# A nanobody against the CdiI immunity protein domain of Suttonella ornithocola

The target is a CdiI immunity protein domain-containing protein from Suttonella ornithocola, and the binder is a nanobody, numbered here sequentially along its chain.

Target sequence: MNEELDNLLCEKYPKIFALRHDENSCMSRGFECGEGWFDLIDTLCASIQSYIDQENEAGNPVKQVVARQVKEKLYTLRFYYNAKEVNDPFIDGMIYFAERISEKIPQE

Starting nanobody, the first parent sequence: QVQLQESGGGLVQPGGSLRLSCAASGDTFLIFIMGWYRQSPGKQRELVATILPNGATRHVYSVKGRFTISRENAKNAWYLQMNSLKPEDTGVYYCHAIALFGGSSWGQGTQVTVSS

Modelled complex:
């Protein structure tokens, strides 16, 4: 993904992409996918962060999603995150759906 | 685009039940999140419940145990089963969808009135 779109995602979702510049994280490689998935990743991250914020504000603790790697593999979006720490079926479901829909969207 | 149409609202006594339906048409496979919102008089529209394509659900605290969101994939339909209704549940209920590339879509709303 080009530098402009990479920066935009990180600026919009600084908590999700907190590891973007961590040399010990695969997330330091940035978004290893085409620009055609920018809107998909943007929609996914907006929905995840809104859910986290709403649940925590309501007194239902939900751990912050932190992306560890975002890439294309075998024509599919792979969104790796701190899943064991978060342990939330609703967040798993959102990510799973986005990954499956990516198979129908050209990266171009 | 996704088009949404609610039905099933009405007048009901406290303790009663209603089932709201939302019918979706258009690019329904793009629907990422389906929700039900409500707007009481003089208040802002608020979330009631959400459901994902895999069946995972969330309900706000005030309706937990009384309301159940569900999905019927074969009909492109989503439901809100409302039990043990209270006067505080009175309002206009809207179905809502977040779709990839299409943003959010809203139904026109259906009135629910809980009164003696």
């Amino acid at each position: 993904m080009n530098e402009e779109l990479d920066n935009l995602l990180c600026e919009k979702y600084p908590k999700i992409f907190a590891l973007r510049h961590d040399e010990n994280s695969c997330m330091s490689r940035g978004f290893e996918c085409g620009e055609g998935w920018f809107d998909l990743i943007d929609t996914l991250c907006a929905s995840i962060q809104s859910y986290i914020d709403q649940e925590n504000e309501a007194g239902n603790p939900v751990k912050q999603v932190v992306a560890r790697q975002v890439k294309e593999k075998l024509y599919t979006l792979r969104f790796y995150y701190n899943a064991k720490e978060v342990n939330d079926p609703f967040i798993d479901g959102m990510i799973y759906f986005a990954e499956r829909i990516s198979e129908k969207i050209p990266q171009e | 685009q996704v088009q949404l149409q609610e039905s099933g609202g009405g007048l009901v006594q406290p303790g009663g039940s209603l089932r709201l339906s939302c019918a979706a048409s258009g690019d329904t496979f793009l629907i990422f999140i389906m929700g039900w919102y409500r707007q009481s008089p003089g208040k802002q529209r608020e979330l009631v419940a959400t459901i994902l394509p895999n069946g995972a659900t969330r309900h706000v605290y005030s309706v937990k145990g009384r309301f159940t969101i569900s999905r019927e994939n074969a009909k492109n339909a989503w439901y809100l089963q409302m039990n043990s209704l209270k006067p505080e549940d009175t309002g206009v209920y809207y179905c809502h969808a977040i779709a990839l590339f299409g943003g959010s879509s809203w139904g026109q709303g259906t009135q629910v009135t809980v009164s003696s």

The structures and the binding outcomes below are all computed, not measured, so experiments could tell a different story.

## CDR1 and CDR2 around the target's F90, M94 and F97

The first round combines three mutations, F29D, F32G and L52K. In the parent sequence, F32 of CDR1 sits against the target's T43, L44, M94 and F97, while L52 of CDR2 covers F90, G93 and M94. F29 is more marginal, only grazing F97, I101 and K104. When you put F29D, F32G and L52K into the binder together, predicted affinity for the target falls, and the parent sequence stays as it is. The model gives no reliable placement for the variant, so there are no new contacts to read. The trio removes two aromatic rings and puts charges at two positions near a largely greasy surface, which probably hurts, but the round cannot say which mutation matters most.

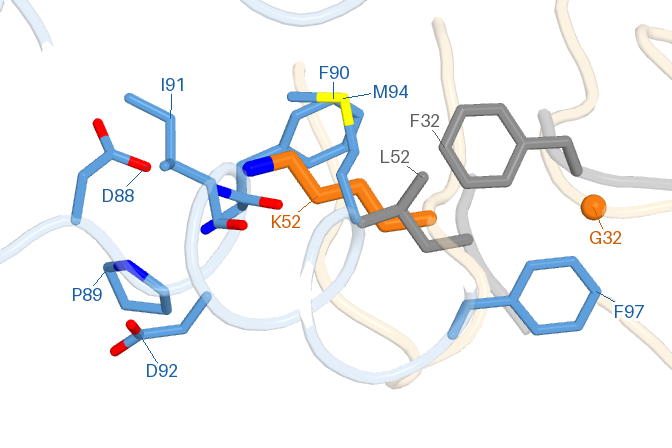
Close-up of F32G and L52K, laid onto the earlier design's pose, with the old side chains in gray, the new ones in orange and the target's D88, P89, F90, I91, D92, M94 and F97 in blue. These views use one predicted model apiece and draw its polar contacts as dashes; the discussion ignores those that don't recur across predictions.

The next round makes one mutation, N54Y, at the tip of CDR2. N54 is a peripheral residue in the parent sequence, with only light contact to the target's P89 and G93. Effect on affinity, N54Y: detrimental, by the model's prediction. The parent sequence is kept. Y54 has no dependable position at the interface. Tyrosine is much larger than asparagine, and a plausible reading is that this edge of the site has little room for the extra bulk.

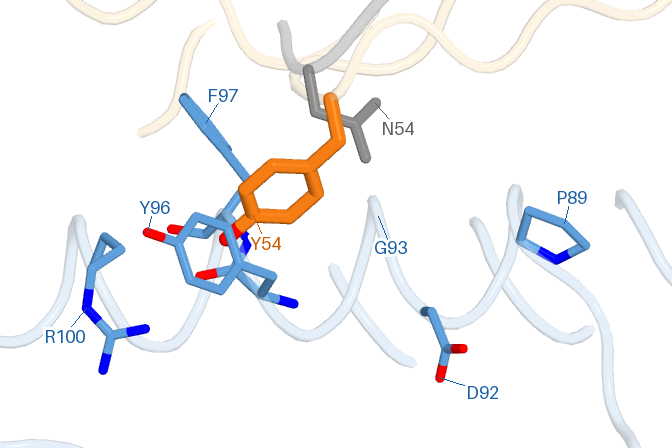
Close-up of N54Y, laid onto the earlier design's pose, with the target's P89, D92, G93, Y96, F97 and R100.

L52 comes up again, this time alone, as L52Y. The leucine still lies over the target's F90, G93 and M94. From what the model says, L52Y likely diminishes binding, so L52 remains in the parent sequence. Again no trustworthy pose emerges for the new side chain. Tyrosine can stack on greasy surfaces, but it is bigger than leucine and carries a polar hydroxyl, and either feature may be unwelcome here.

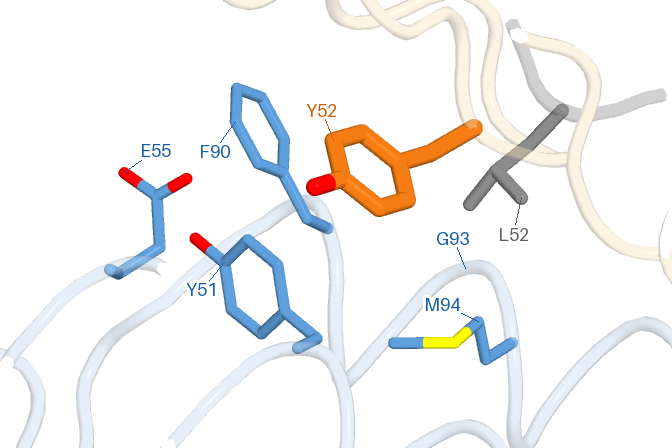
Close-up of L52Y with the target's Y51, E55, F90, G93 and M94.

## CDR3 and the outer edge of CDR2

Attention moves to CDR3 with F101L. In the parent sequence, the nanobody's F101 touches the target's D39 and I105. When you put F101L into the binder, affinity for the target is predicted to rise, and the mutation is carried forward. The new L101 keeps I105 but gives up D39. Nearby, L100 gains A98 and loses T43, and F32 also lets go of T43. On balance the contacts become fewer, so they do not explain the gain. Leucine is smaller than phenylalanine, and a small resettling of CDR3 is possible, but that is a guess.

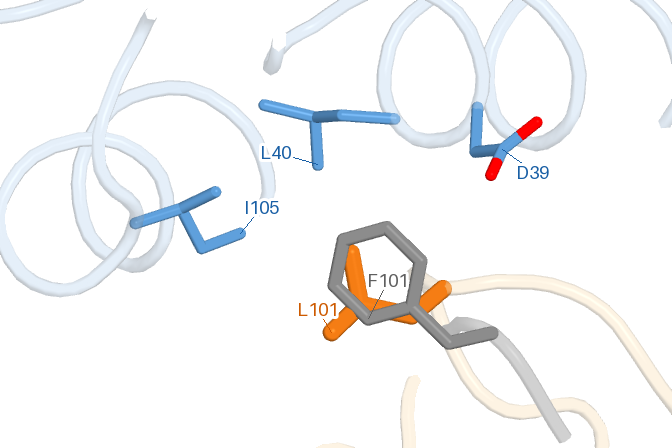
Close-up of F101L with the target's D39, L40 and I105.

A56V follows, on the parent sequence that now holds L101. A56 is a small CDR2 residue with slight contact to the target's F90. Effect on affinity, A56V: none expected, since the model ranks the two designs about level. The parent sequence keeps A56. V56 does make fuller contact, reaching both P89 and F90, and L100 regains T43. The added greasy surface fits the site, yet it seems to bring no clear advantage by itself.

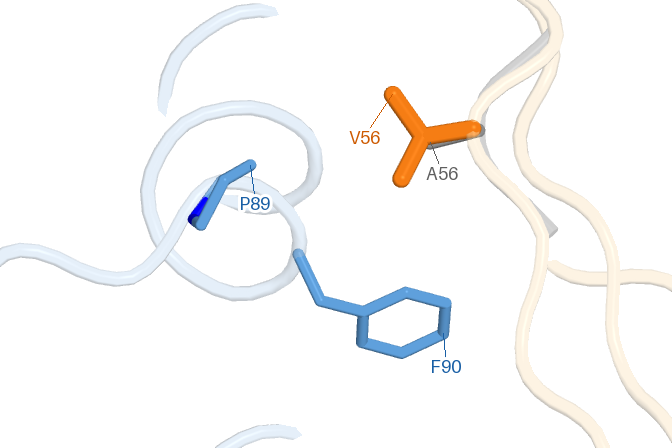
Close-up of A56V with the target's P89 and F90.

Three CDR3 mutations arrive together next: I98T, L101F and G102R. I98 lies at the margin, near the target's T43 and S47, L101 rests on I105, and G102 comes only lightly near T43. From what the model says, the combination likely diminishes binding, and none of it is carried forward. T98 stays at the same margin as I98. F101 reaches D39, L40 and I105, more than L101 does, while R102 finds no stable partner on the target. L100 trades A98 for T43. An unpaired arginine could be a cost, but the three mutations are not separated, so that remains a suspicion.

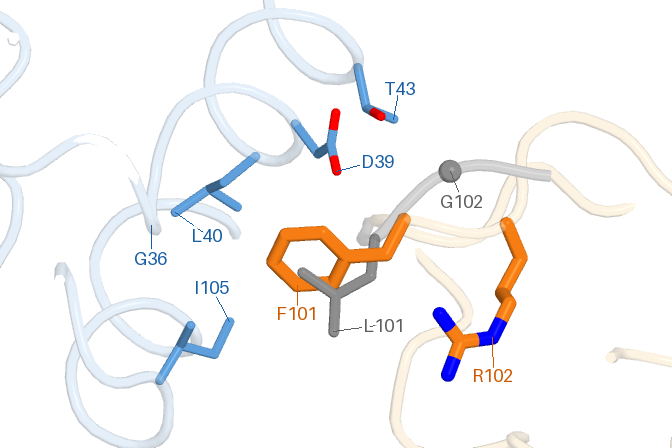
Close-up of L101F and G102R with the target's G36, D39, L40, T43 and I105.

L100W changes the centre of CDR3. In the parent sequence, the side chain of L100 nestles among the target's L40, F97, A98 and I101, and its backbone makes a hydrogen bond to T43. When you put L100W into the binder, affinity for the target is predicted to fall, and L100 stays. W100 still contacts L40, A98 and I101 and adds T43 and L44, but the contact with F97 is gone and the backbone hydrogen bond no longer appears. Tryptophan is far bulkier than leucine, and the likely problem is that it fills this spot less neatly.

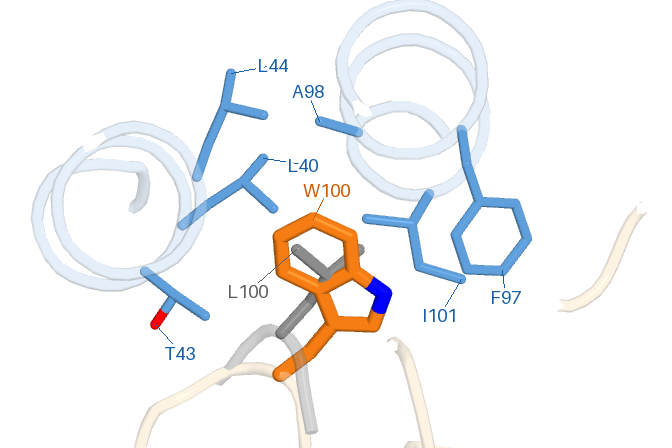
Close-up of L100W with the target's L40, T43, L44, F97, A98 and I101.

## All three loops around the target's M94 and F97

The next round touches CDR1 twice and CDR3 once, with F29M, I33F and L101F. F29 only skims the target's F97 and I101, I33 leans on M94, and L101 holds I105. Effect on affinity, F29M with I33F and L101F: strongly detrimental, as predicted. The parent sequence is unchanged. The model cannot place the variant with any assurance. All three replacements are hydrophobic, so lost greasiness is not an obvious cause, and the round does not show which mutation is responsible.

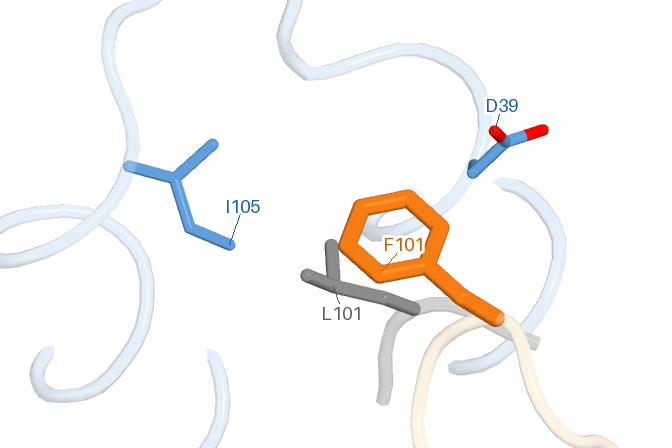
Close-up of L101F with the target's D39 and I105.

L52Q is tested alone. L52 covers the same three target residues as before, F90, G93 and M94. From what the model says, L52Q likely diminishes binding, and by a wide margin, so L52 is retained. No credible pose is found for Q52. Glutamine is close to leucine in size but polar, which suggests that this position needs a greasy side chain and not just one of the right volume.

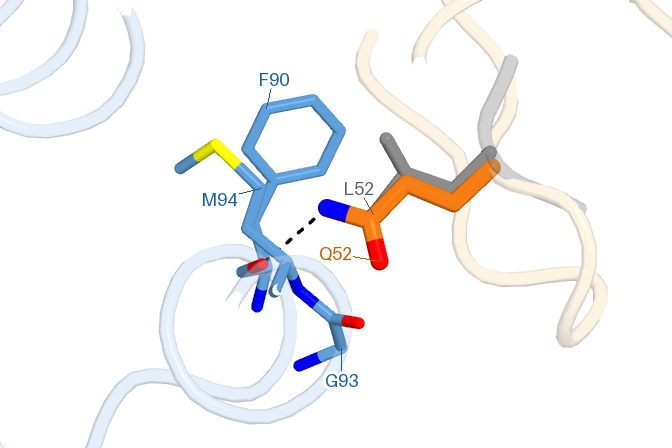
Close-up of L52Q with the target's F90, G93 and M94.

P53I, A56L and I98F come as a set. P53 in CDR2 lies against the target's F97, A56 has its slight contact with F90, and I98 sits near T43 and S47. When you put P53I, A56L and I98F into the binder, affinity for the target is predicted to fall sharply, and the parent sequence stands. There is no dependable arrangement to inspect. Every replacement is hydrophobic and adds bulk, so crowding is a reasonable suspicion, though it cannot be pinned on any one of the three.

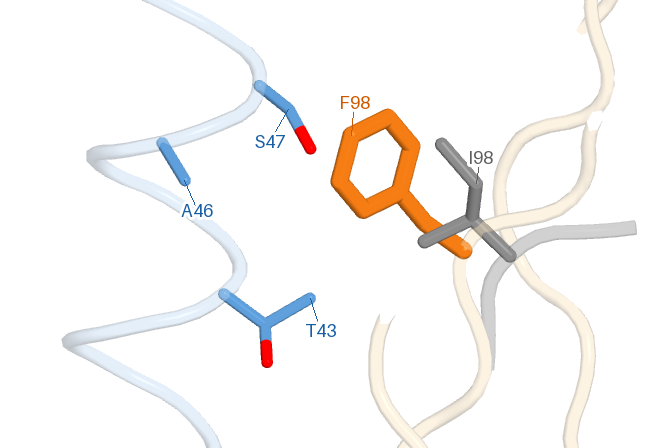
Close-up of I98F with the target's T43, A46 and S47.

The following round returns to position 32 with F32T. In the current parent sequence, F32 touches the target's L44, S47, M94 and F97. Effect on affinity, F32T: heavily detrimental, according to the prediction. F32 is kept. T32 has no confident place at the interface. Threonine is smaller and more polar than phenylalanine, so it probably cannot cover the greasy ground between M94 and F97.

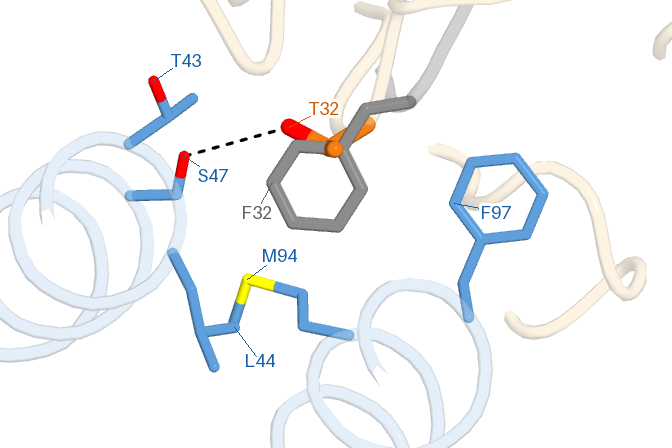
Close-up of F32T with the target's T43, L44, S47, M94 and F97.

F32M is tried at the same position, where the phenylalanine has the same four neighbours. From what the model says, F32M likely enhances binding, and the predicted improvement is large. M32 enters the parent sequence. It holds L44, M94 and F97 and releases S47. CDR3 also gains contacts: L100 picks up T43, and L101 now reaches D39 and L40 as well as I105. Methionine is hydrophobic but more flexible than a rigid ring, which may let it fit this patch while CDR3 sits closer.

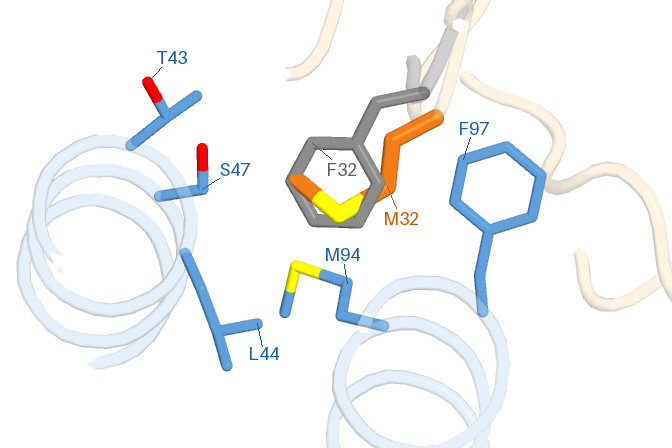
Close-up of F32M with the target's T43, L44, S47, M94 and F97.

## The L100 pocket and its CDR2 neighbours

L100R is the next mutation. In the new parent sequence, L100 is surrounded by the target's L40, T43, F97, A98 and I101. When you put L100R into the binder, predicted affinity for the target drops by a large amount, and L100 remains. The model offers no reliable pose for R100. A long, positively charged side chain is a poor match for such a mostly hydrophobic setting, and that is the likely reason.

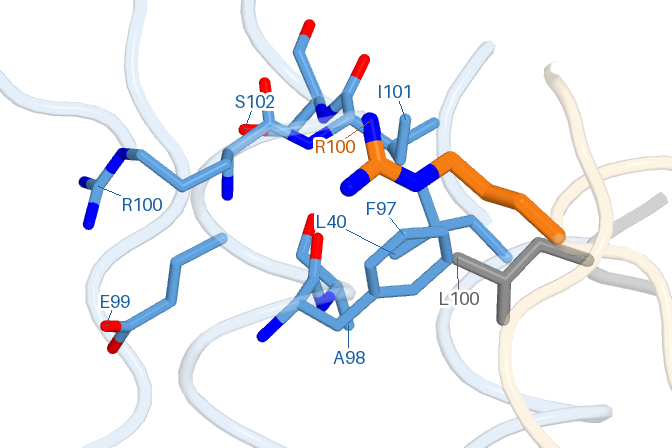
Close-up of L100R, laid onto the earlier design's pose, with the target's L40, F97, A98, E99, R100, I101 and S102.

One mutation in each loop follows: I31P, P53T and L101I. I31 has only light contact with the target's F97, P53 sits on that same F97, and L101 touches D39, L40 and I105. Effect on affinity, I31P with P53T and L101I: strongly detrimental, as modelled. The parent sequence is kept. Here a pose does exist. P31 and T53 still meet F97, but the binder's I101 loses D39 and L40 and contacts the target's own I101 along with I105. L100 gains L44 just as M32 loses it. The weaker hold around D39 and L40 may contribute, but the three mutations cannot be told apart.

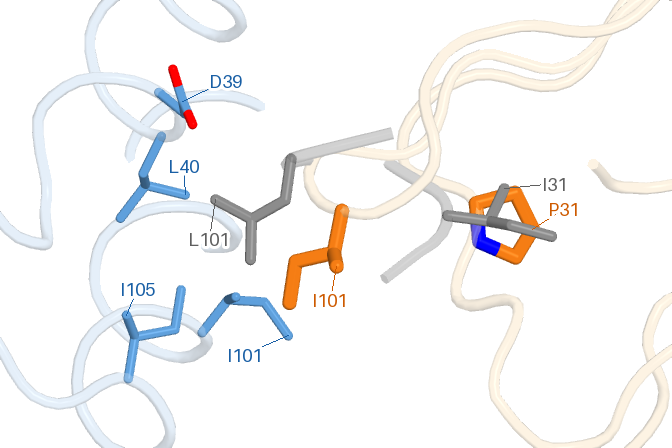
Close-up of L101I and I31P with the target's D39, L40, I101 and I105.

T57L is a single change in CDR2. T57 is a minor participant, with slight contact to the target's F90. From what the model says, T57L likely diminishes binding, and severely, so T57 stays. L57 cannot be placed with confidence. The old contacts are too sparse to explain so large a loss. Leucine is bulkier and greasier than threonine, and it may disturb the loop or its neighbours, but nothing in the contacts confirms this.

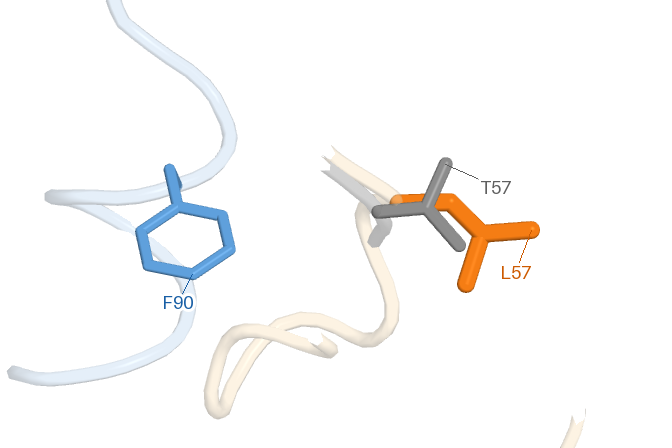
Close-up of T57L, laid onto the earlier design's pose, with the target's F90.

P53V is tested alone, at the residue that rests on the target's F97. When you put P53V into the binder, affinity for the target is predicted to fall steeply. P53 is retained. V53 has no reliable pose. Valine is also hydrophobic, so greasiness alone does not seem to be enough. Proline's rigid ring may help CDR2 hold its shape, a property valine lacks.

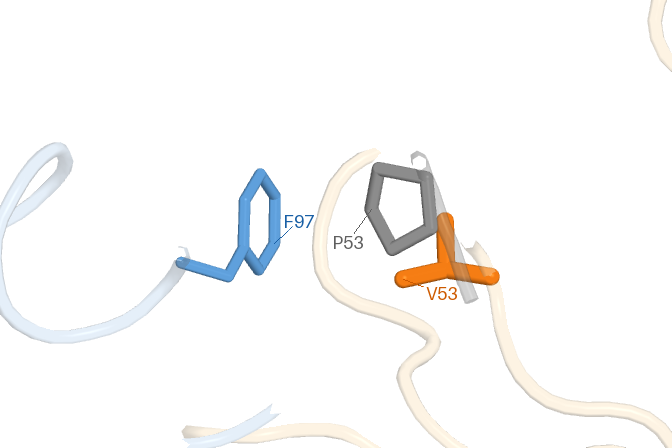
Close-up of P53V with the target's F97.

L52I, A56V and L101F come together in the next round. L52 covers the target's F90, G93 and M94, A56 touches F90, and L101 contacts D39, L40 and I105. Effect on affinity, L52I with A56V and L101F: beneficial, by prediction, and all three mutations are carried forward. I52 keeps F90 and G93 but drops M94. V56 reaches P89 as well as F90, and F101 keeps all three of L101's contacts. The changes preserve the hydrophobic character of each position, which fits the result, but the gain belongs to the set and cannot be assigned to one member.

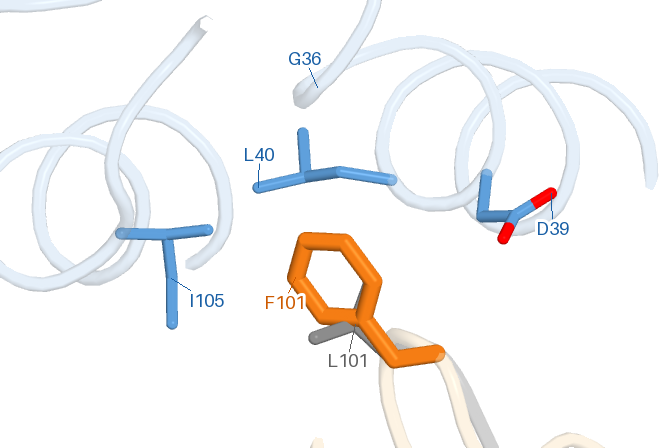
Close-up of L101F with the target's G36, D39, L40 and I105.

L100Y is made on this updated parent sequence, where L100 still contacts the target's L40, T43, F97, A98 and I101. From what the model says, L100Y likely diminishes binding, again by a large margin, and L100 is kept. Y100 touches exactly the same five residues, so the contact list does not explain the loss. Tyrosine's larger size and its polar hydroxyl are the likeliest suspects in this greasy setting.

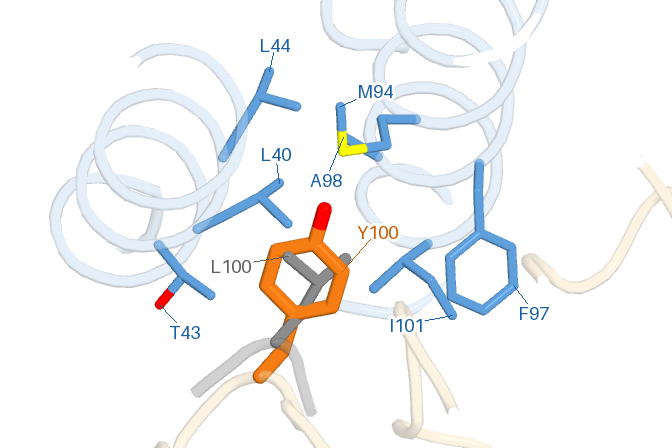
Close-up of L100Y with the target's L40, T43, L44, M94, F97, A98 and I101.

The best design overall is therefore the parent sequence used in that round. It differs from the starting nanobody at three positions, F32M, L52I and A56V, because position 101 has gone from phenylalanine to leucine and back. Its predicted affinity is far better than the start's.

Final nanobody: QVQLQESGGGLVQPGGSLRLSCAASGDTFLIMIMGWYRQSPGKQRELVATIIPNGVTRHVYSVKGRFTISRENAKNAWYLQMNSLKPEDTGVYYCHAIALFGGSSWGQGTQVTVSS

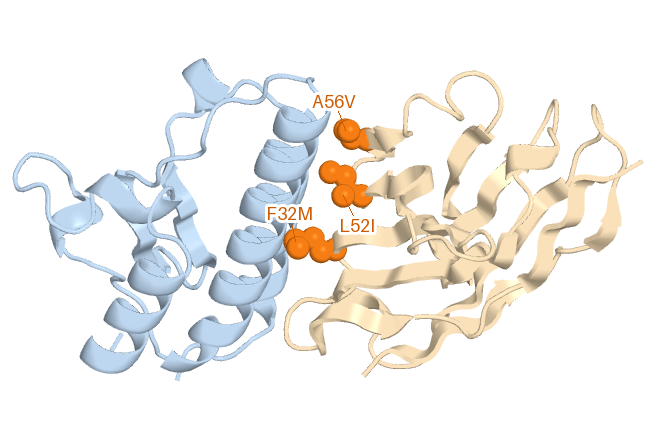
The whole final complex, with the target in pale blue, the binder in pale orange and the side chains that differ from the start as orange spheres.

## What this target wants from a binder

The predictions favor a hydrophobic binder surface over the target's L40, L44, F90, M94, F97 and I101. Position 100 in CDR3 is central and the most exacting: leucine is preferred, while tryptophan, tyrosine and arginine are each predicted to cost affinity. Position 32 in CDR1 wants a sizeable hydrophobic side chain. Methionine is favored over phenylalanine, and threonine is a poor choice.

In CDR2, position 52 suits a branched aliphatic residue. Leucine works and isoleucine is accepted within a favorable set, but tyrosine and glutamine each fare badly alone. Position 53 is best left as proline, since valine alone is strongly disfavored. Position 56 tolerates either alanine or valine. Bulk at the margins is risky, as N54Y and T57L show. R58, never mutated, is worth keeping: in the final model it contacts Y51 and F90, hydrogen-bonds to Q54 and forms a salt bridge with E55.

Position 101 depends on its surroundings. Leucine is favored over phenylalanine in the starting nanobody, yet phenylalanine returns as part of a favorable set once M32 is present, so neither is a fixed rule. The evidence against changes at positions 29, 31, 33, 98 and 102 comes only from combinations and stays tentative. What the predictions most clearly advise against is polarity or charge in the greasy centre, and contact counts alone are a weak guide, as L100Y makes plain.